The target is a DUF424 family protein from a Candidatus Aenigmatarchaeota archaeon.

Target sequence: MPVVLDMPSNKFWSKVVKTKFDVLVAICDENIVGKEIEIERGFKVVASERFYKEKLINEEEAIELMKEATIGNLLGENIVKLAIEKNIISPEGVILIGEIPHAQFVKI

Starting nanobody binder, numbered sequentially along the chain: QVQLVESGGGLVQAGGSLRLSCAASGFTSRLDFMAWFRRAPGKEREFVAYIFNLNGLTEYTDSVKGRFTISRDHAKNTVSLQMNSLRPEDTAVYYCAKSRGLNPLLYGYWGQGTRVTVSA

Folding the sequences together gives this model.
Amino acid sequence: MPVVLDMPSNKFWSKVVKTKFDVLVAICDENIVGKEIEIERGFKVVASERFYKEKLINEEEAIELMKEATIGNLLGENIVKLAIEKNIISPEGVILIGEIPHAQFVKI
Amino acid sequence: QVQLVESGGGLVQAGGSLRLSCAASGFTSRLDFMAWFRRAPGKEREFVAYIFNLNGLTEYTDSVKGRFTISRDHAKNTVSLQMNSLRPEDTAVYYCAKSRGLNPLLYGYWGQGTRVTVSA
Repeated sequence: MPVVLDMPSNKFWSKVVKTKFDVLVAICDENIVGKEIEIERGFKVVASERFYKEKLINEEEAIELMKEATIGNLLGENIVKLAIEKNIISPEGVILIGEIPHAQFVKI
Repeated sequence: QVQLVESGGGLVQAGGSLRLSCAASGFTSRLDFMAWFRRAPGKEREFVAYIFNLNGLTEYTDSVKGRFTISRDHAKNTVSLQMNSLRPEDTAVYYCAKSRGLNPLLYGYWGQGTRVTVSA
């Protein structure tokens, strides 16, 4: 039985906000946007479509956005792992929102 | 150290307006999100709106879009929620909140709330 050797790349929802001094990028794993996340007993939040969901991007595009941004907000196992692999964030800066990894960076 | 105090709640007829205010004291940062949440009787807290201090970016839950406006006064260190076209479904205790860092999903500082009652 043949083994599938070509894994599909991850997709992410992204939003870019530019100001006079900053480029903020918000990136969330595709499968998390719009889902409820229980962060404490009796308190649930939703991974906001309004904050993350502007453009669906692949890994290459996500890497470019993170490298160009001055501020990053990353939500999800896949985007956080990618950012660590590319030395955009360190593992020490990762927190969990419920069970979902989250990290942020500010350059400068 | 951070304290948030809401005001402006009350009883109003459907179709009316109220303006909530939140005075923040203690350390705040240009990288904070300021938000309003609400809790209706018998329900969980739900997100209403946030404003990002850095650039004024705002987001609203669908049920309040076009009716509510969040704003911030940097000089007075206050956040306001202008609520127009109020409906009975907007009846809730409204809470002001401040984020922990750059996270619009994780609010670590909360006010005590102000009650809004919208009569039919």

All structures and outcomes described here are computed predictions rather than measurements.

Round 1 introduces N55T+L105V, and with both present the binder's predicted hold on the target is about unchanged. Binder T55 rests against target V17 as the asparagine does. The shorter binder V105 keeps target V45 and I97 but no longer reaches V46 or A47. The starting design remains the reference, the best design so far, on which each round builds.

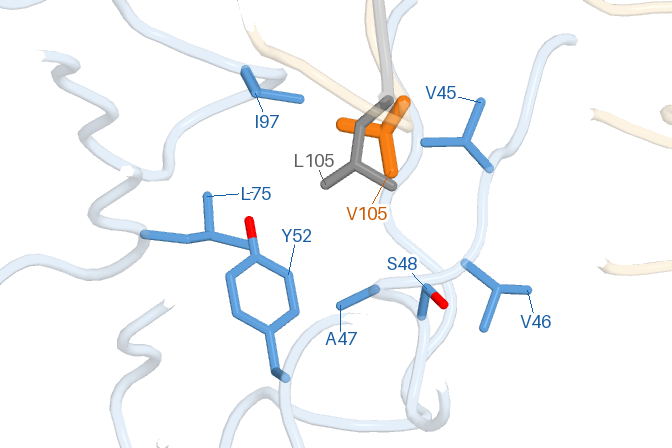
L105V near target V45, V46, A47 and I97, with the old side chain gray, the new one orange and target residues blue. These views use one predicted model apiece and draw its polar contacts as dashes; the discussion ignores those that don't recur across predictions.

In round 2, the N55Q+L102N variant is predicted to be about as good a binder as the reference. Binder Q55 reaches target T19 as well as V17. Binder N102 keeps the backbone hydrogen bonds to target N73 and Q104 and adds side-chain bonds to both, which may only repay the cost of shedding water. Neither mutation is kept.

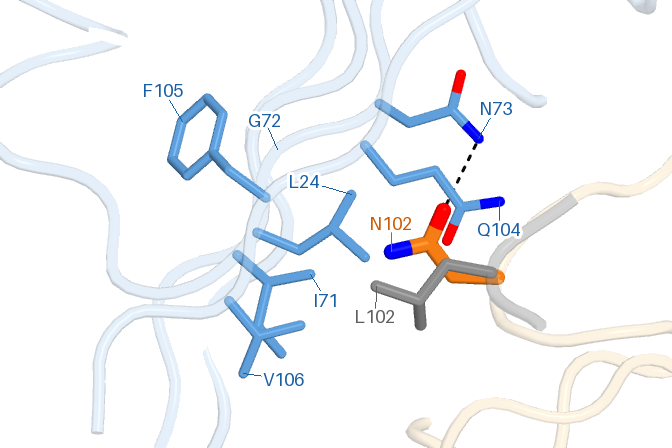
L102N beside target N73 and Q104.

In round 3, F52L+E59Y is expected to render the binder less potent than the reference. Binder F52 ordinarily lies against target L24, and binder E59 against target R50. The variant cannot be placed reliably on the target, so the loss cannot be traced to either mutation, and both are dropped.

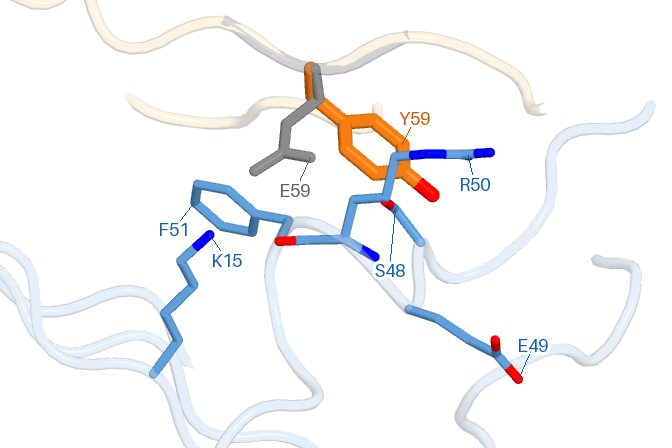
E59Y laid onto the earlier design's pose, near target S48, R50 and F51.

Round 4 places Y50H+E59D in the binder, which leaves modelled binding about as it is. Binder H50 gives up the tyrosine's marginal contact with target F51, while binder D59 stays against target R50 and gains a hydrogen bond to S48. These changes may be minor or may cancel, and the reference stands.

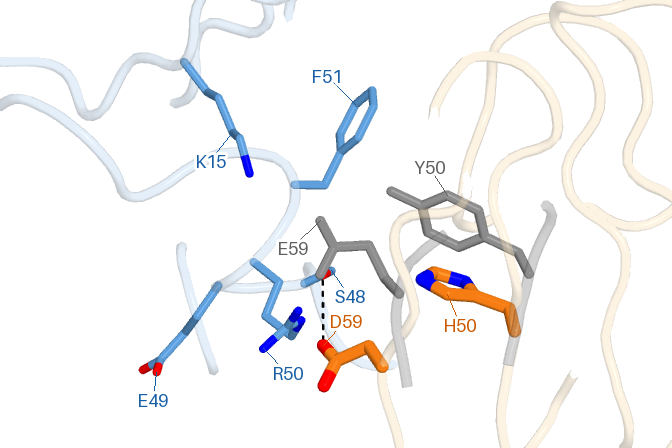
Y50H and E59D near target S48, R50 and F51.

With R30K+L102Q present in round 5, the predicted hold stays level with the reference. Binder K30 retains the positive charge and the salt bridge to target D22. Binder Q102 keeps its backbone bonds, packs against target N73 and Q104, and adds hydrogen bonds to Q104 and the G72 backbone. Extra polar contacts again bring no evident benefit, and the pair is set aside.

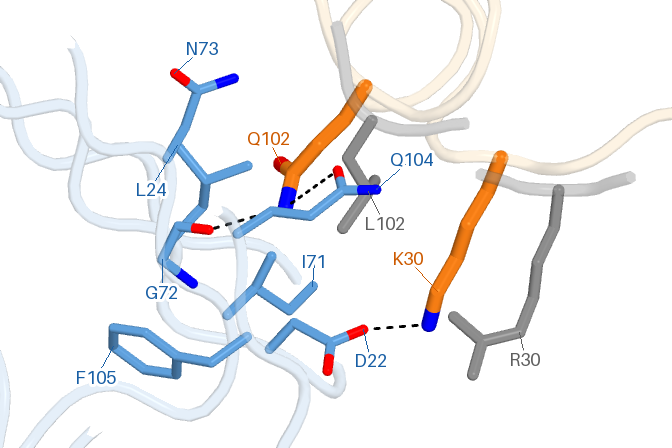
R30K and L102Q with target D22, G72, N73 and Q104.

The F52Y+N55V variant of round 6 is computed to bind about as well as the reference. Binder Y52 adds target F51 to the existing L24 contact, binder V55 adds target T19 to V17, and binder L106 now meets target I97. The broader packing yields no clear advantage, so the reference is unchanged.

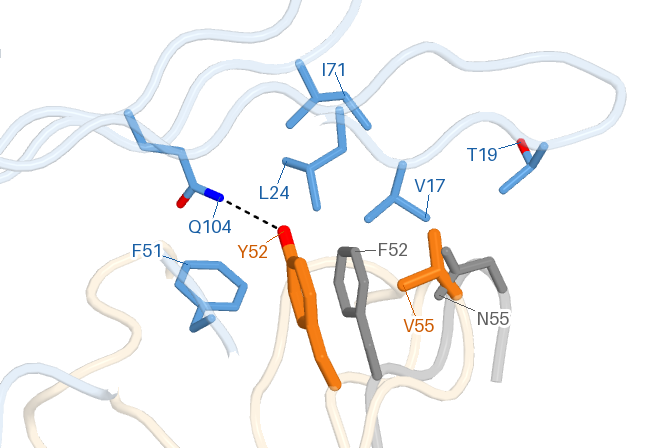
F52Y and N55V with target V17, T19, L24 and F51.

In round 7, F33W+Y50L is predicted to make the binder less potent. In the reference, binder F33 packs against target F51, which binder Y50 also grazes. Enlarging one ring and removing the other may spoil that fit, but the variant has no dependable bound structure to confirm this. Neither mutation is retained.

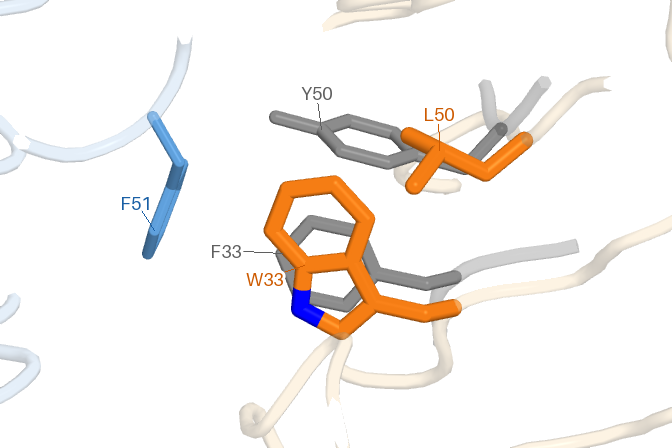
F33W and Y50L around target F51.

Round 8 puts F33L+L102K in the binder, which weakens predicted binding. The reference has binder F33 against target F51 and the binder L102 backbone bonded to target N73 and Q104, whereas the variant's placement is uncertain. Both rejected pairs that replace F33 suggest its ring matters, though neither isolates it.

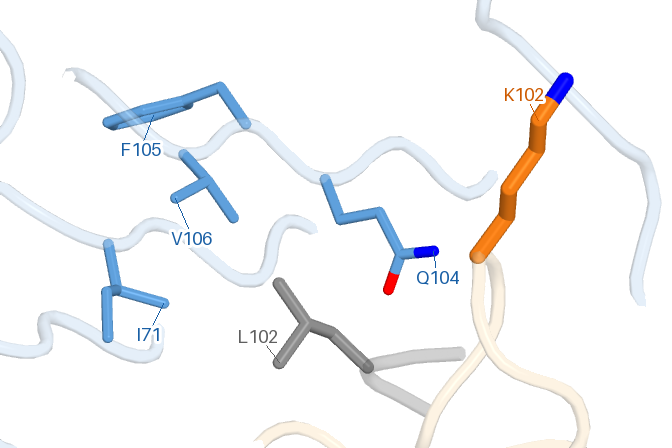
L102K laid onto the earlier design's pose, near target I71, Q104 and V106.

Round 9 introduces L31F+L102I, and with both present the predicted hold tightens. Binder L31 only brushes target I71 and V106, whereas the larger F31 packs against target D22 and I71. Binder I102 preserves the backbone bonds to target N73 and Q104. Better hydrophobic fit is plausible, although the credit cannot be divided. This variant becomes the reference.

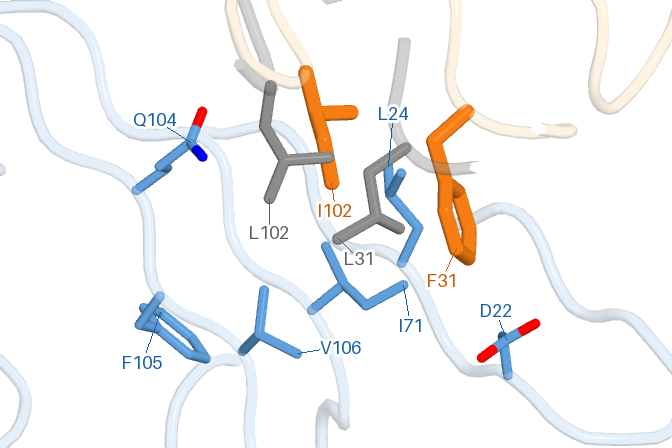
L31F and L102I with target D22, I71, Q104 and V106.

In round 10, the R30K+N103V variant is a far worse predicted binder than the reference and is discarded. Beforehand, binder R30 pairs with target D22, and binder N103 packs against and hydrogen bonds to target H102; afterwards, no reliable arrangement emerges. Since R30K is tolerated in round 5, suspicion falls on valine, whose side chain cannot form hydrogen bonds.

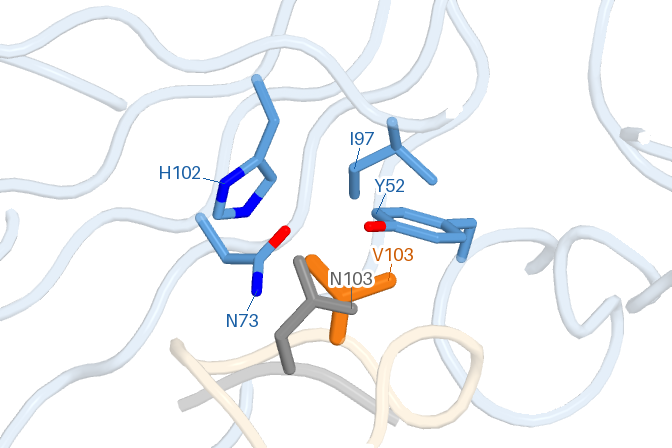
N103V near target N73, I97 and H102.

In round 11, I102L+L106V is expected to leave the binder less potent than the reference. Binder L102 keeps the backbone bonds and adds packing against target Q104, and binder V106 still touches target I97. Farther away, binder E59 loses its contact with target R50. The local contacts do not explain the decline, and the reference stays.

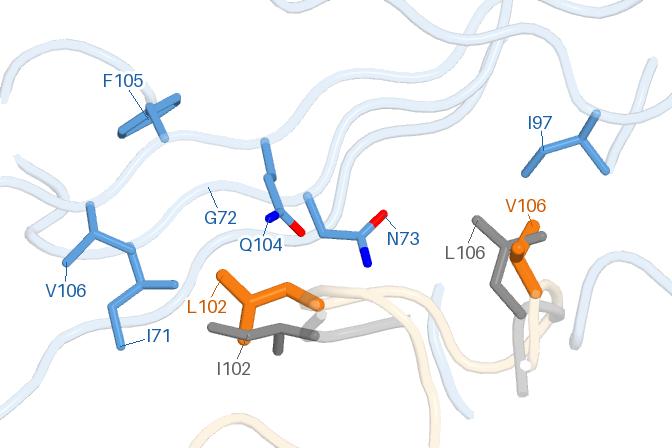
I102L and L106V with target N73, I97 and Q104.

Round 12 places N55L alone in the binder, which weakens modelled binding. Binder N55 rests on target V17, but the leucine variant has no trustworthy placement and is dropped. Because valine is tolerated here in round 6, leucine's shape seems a likelier cause than its hydrophobicity.

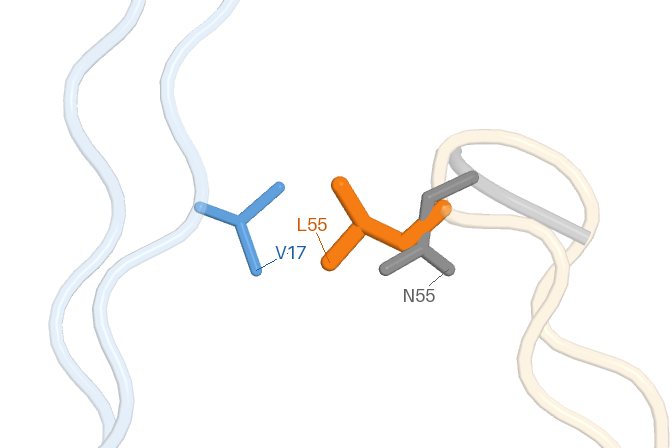
N55L laid onto the earlier design's pose, beside target V17.

With N55Y+N103T present in round 13, the predicted hold tightens greatly. Binder Y55 keeps the contact with target V17. Binder T103 loses the asparagine's hydrogen bond to target H102 and only skims N73, I97 and H102, while binder I102 gains packing against target I71. Threonine may let the CDR3 loop settle differently, but the contacts do not account for so large a gain. Both mutations enter the reference.

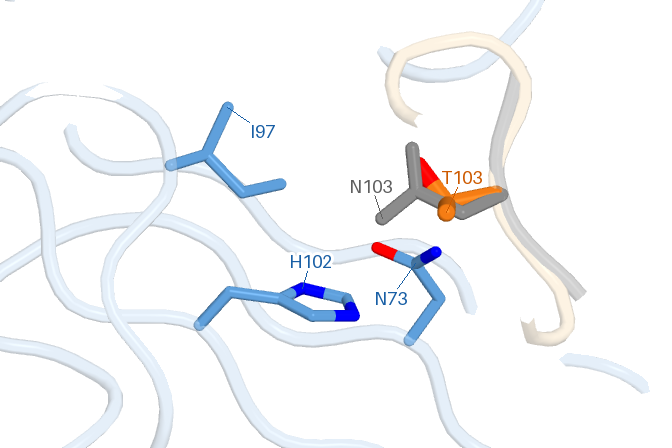
N103T near target N73, I97 and H102.

The I102Q variant of round 14 is predicted to be a far worse binder than the reference. Binder Q102 retains the backbone bonds to target N73 and Q104 and the packing on Q104, but loses target I71. A nonpolar side chain appears preferable in this setting, although glutamine can stand in for leucine in the earlier background of round 5. Isoleucine stays.

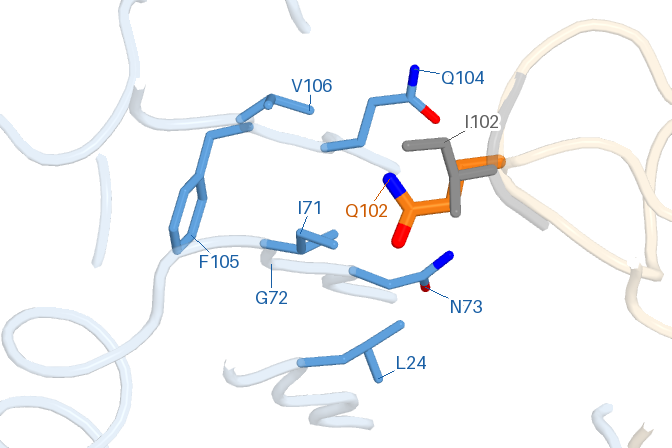
I102Q among target I71, N73 and Q104.

In round 15, F31L is expected to leave the binder about as potent as the reference. Binder F31 packs against target I71, while the restored leucine makes only glancing contact with I71 and V106. The ring thus seems dispensable here, hinting that L102I matters more in round 9. The reference keeps F31.

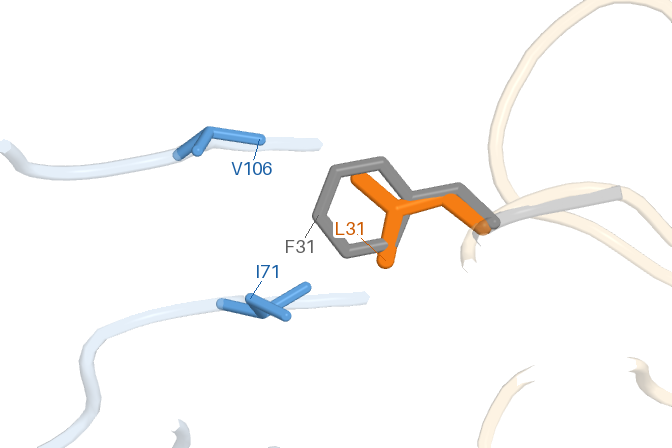
F31L beside target I71 and V106.

Round 16 puts Y55D+I102L in the binder, which leaves predicted binding much as it is. Binder D55 still meets target V17. Binder L102 keeps its backbone bonds and shifts its packing from target I71 and Q104 to L24 and N73, perhaps an even exchange. Unless the mutations offset each other, tyrosine is not essential, which points tentatively to N103T in round 13. Neither is adopted.

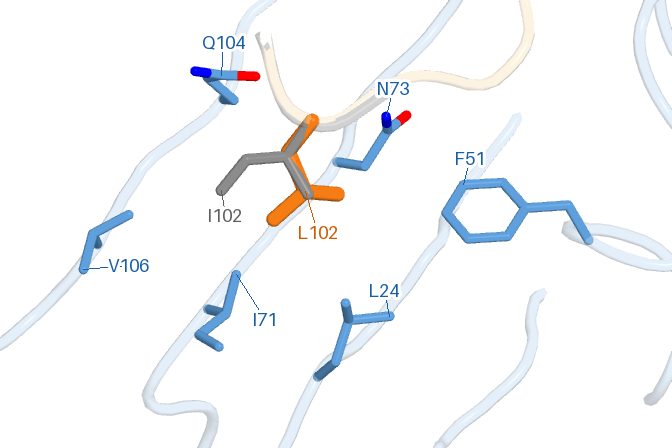
I102L among target L24, I71, N73 and Q104.

Round 17 introduces E59A, and with it the predicted hold tightens. Binder E59 hydrogen bonds to target S48 and packs against S48 and R50, whereas alanine keeps only R50. Elsewhere, binder T103 gains a hydrogen bond to target H102 and packing on Q104, and binder L105 reaches target H102. Binder I102 and L106 lose their packing on target Q104 and I97, respectively. The small, uncharged side chain may let the binder seat more favorably, and this variant becomes the reference.

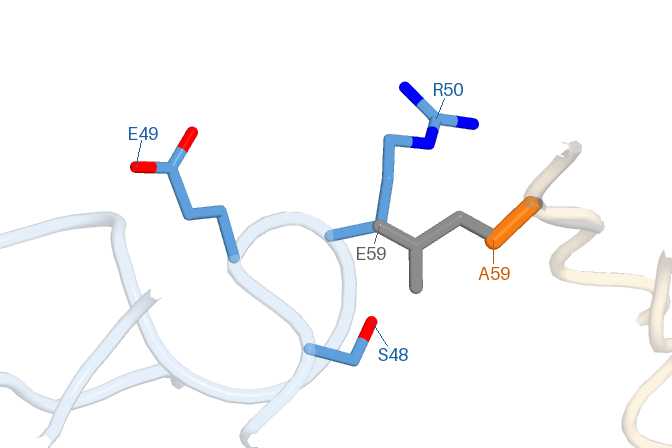
E59A beside target S48, E49 and R50.

In round 18, the F52Y variant is computed to be a far worse binder than the reference and is rejected. Binder F52 lies against target L24 and F51, but with tyrosine the complex cannot be modelled with confidence. The same mutation is tolerated alongside N55V in round 6, so room for the added hydroxyl probably depends on the surrounding residues.

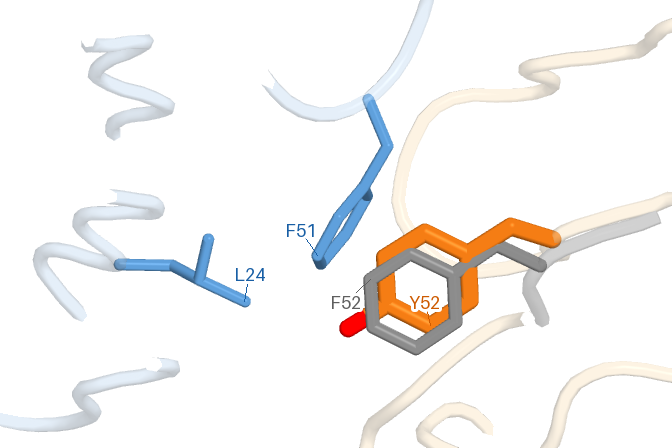
F52Y beside target L24 and F51.

The best design overall is that of round 17, carrying L31F+N55Y+E59A+L102I+N103T. It is predicted to bind far better than the starting design, and its interface is modelled with confidence.

Final sequence: QVQLVESGGGLVQAGGSLRLSCAASGFTSRFDFMAWFRRAPGKEREFVAYIFNLYGLTAYTDSVKGRFTISRDHAKNTVSLQMNSLRPEDTAVYYCAKSRGITPLLYGYWGQGTRVTVSA

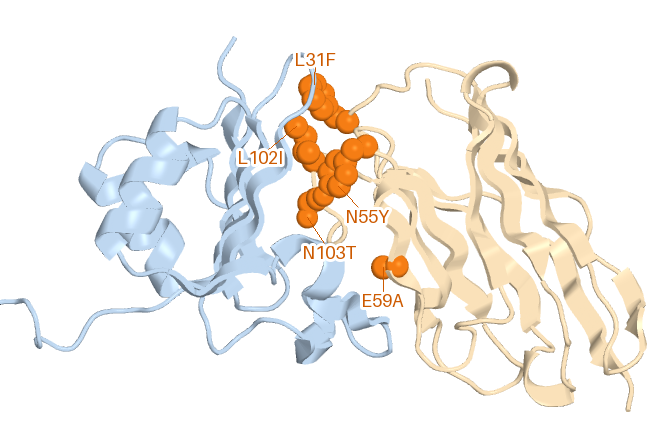
The whole final complex, with the target pale blue, the binder pale orange and the side chains that differ from the start as orange spheres.

For this target, the predictions favor hydrophobic packing supported by a few polar anchors. In CDR3, binder position 102 bonds through its backbone to target N73 and Q104 and does best with a nonpolar side chain such as isoleucine. Binder 103 appears to suit a small hydrogen-bonding residue such as threonine facing target H102, and binder 105 an aliphatic one against target V45 and I97. Binder F33, F52, L57 and P104 gather around target F51, with phenylalanine preferred at both 33 and 52, while binder F37 and W110 cover target F43. Positive charges at binder 30 and 45 pair with target D22 and E40, and alanine is favored over glutamate at binder 59, beside target R50.

Binder positions 31 and 55 are more permissive. In the backgrounds where each is tested alone, the predictions disfavor leucine at 55, glutamine at 102 and tyrosine at 52. On the weaker evidence of paired mutations, they also argue against replacing F33 or placing valine at 103, and they give no reason to add hydrogen bonds for their own sake.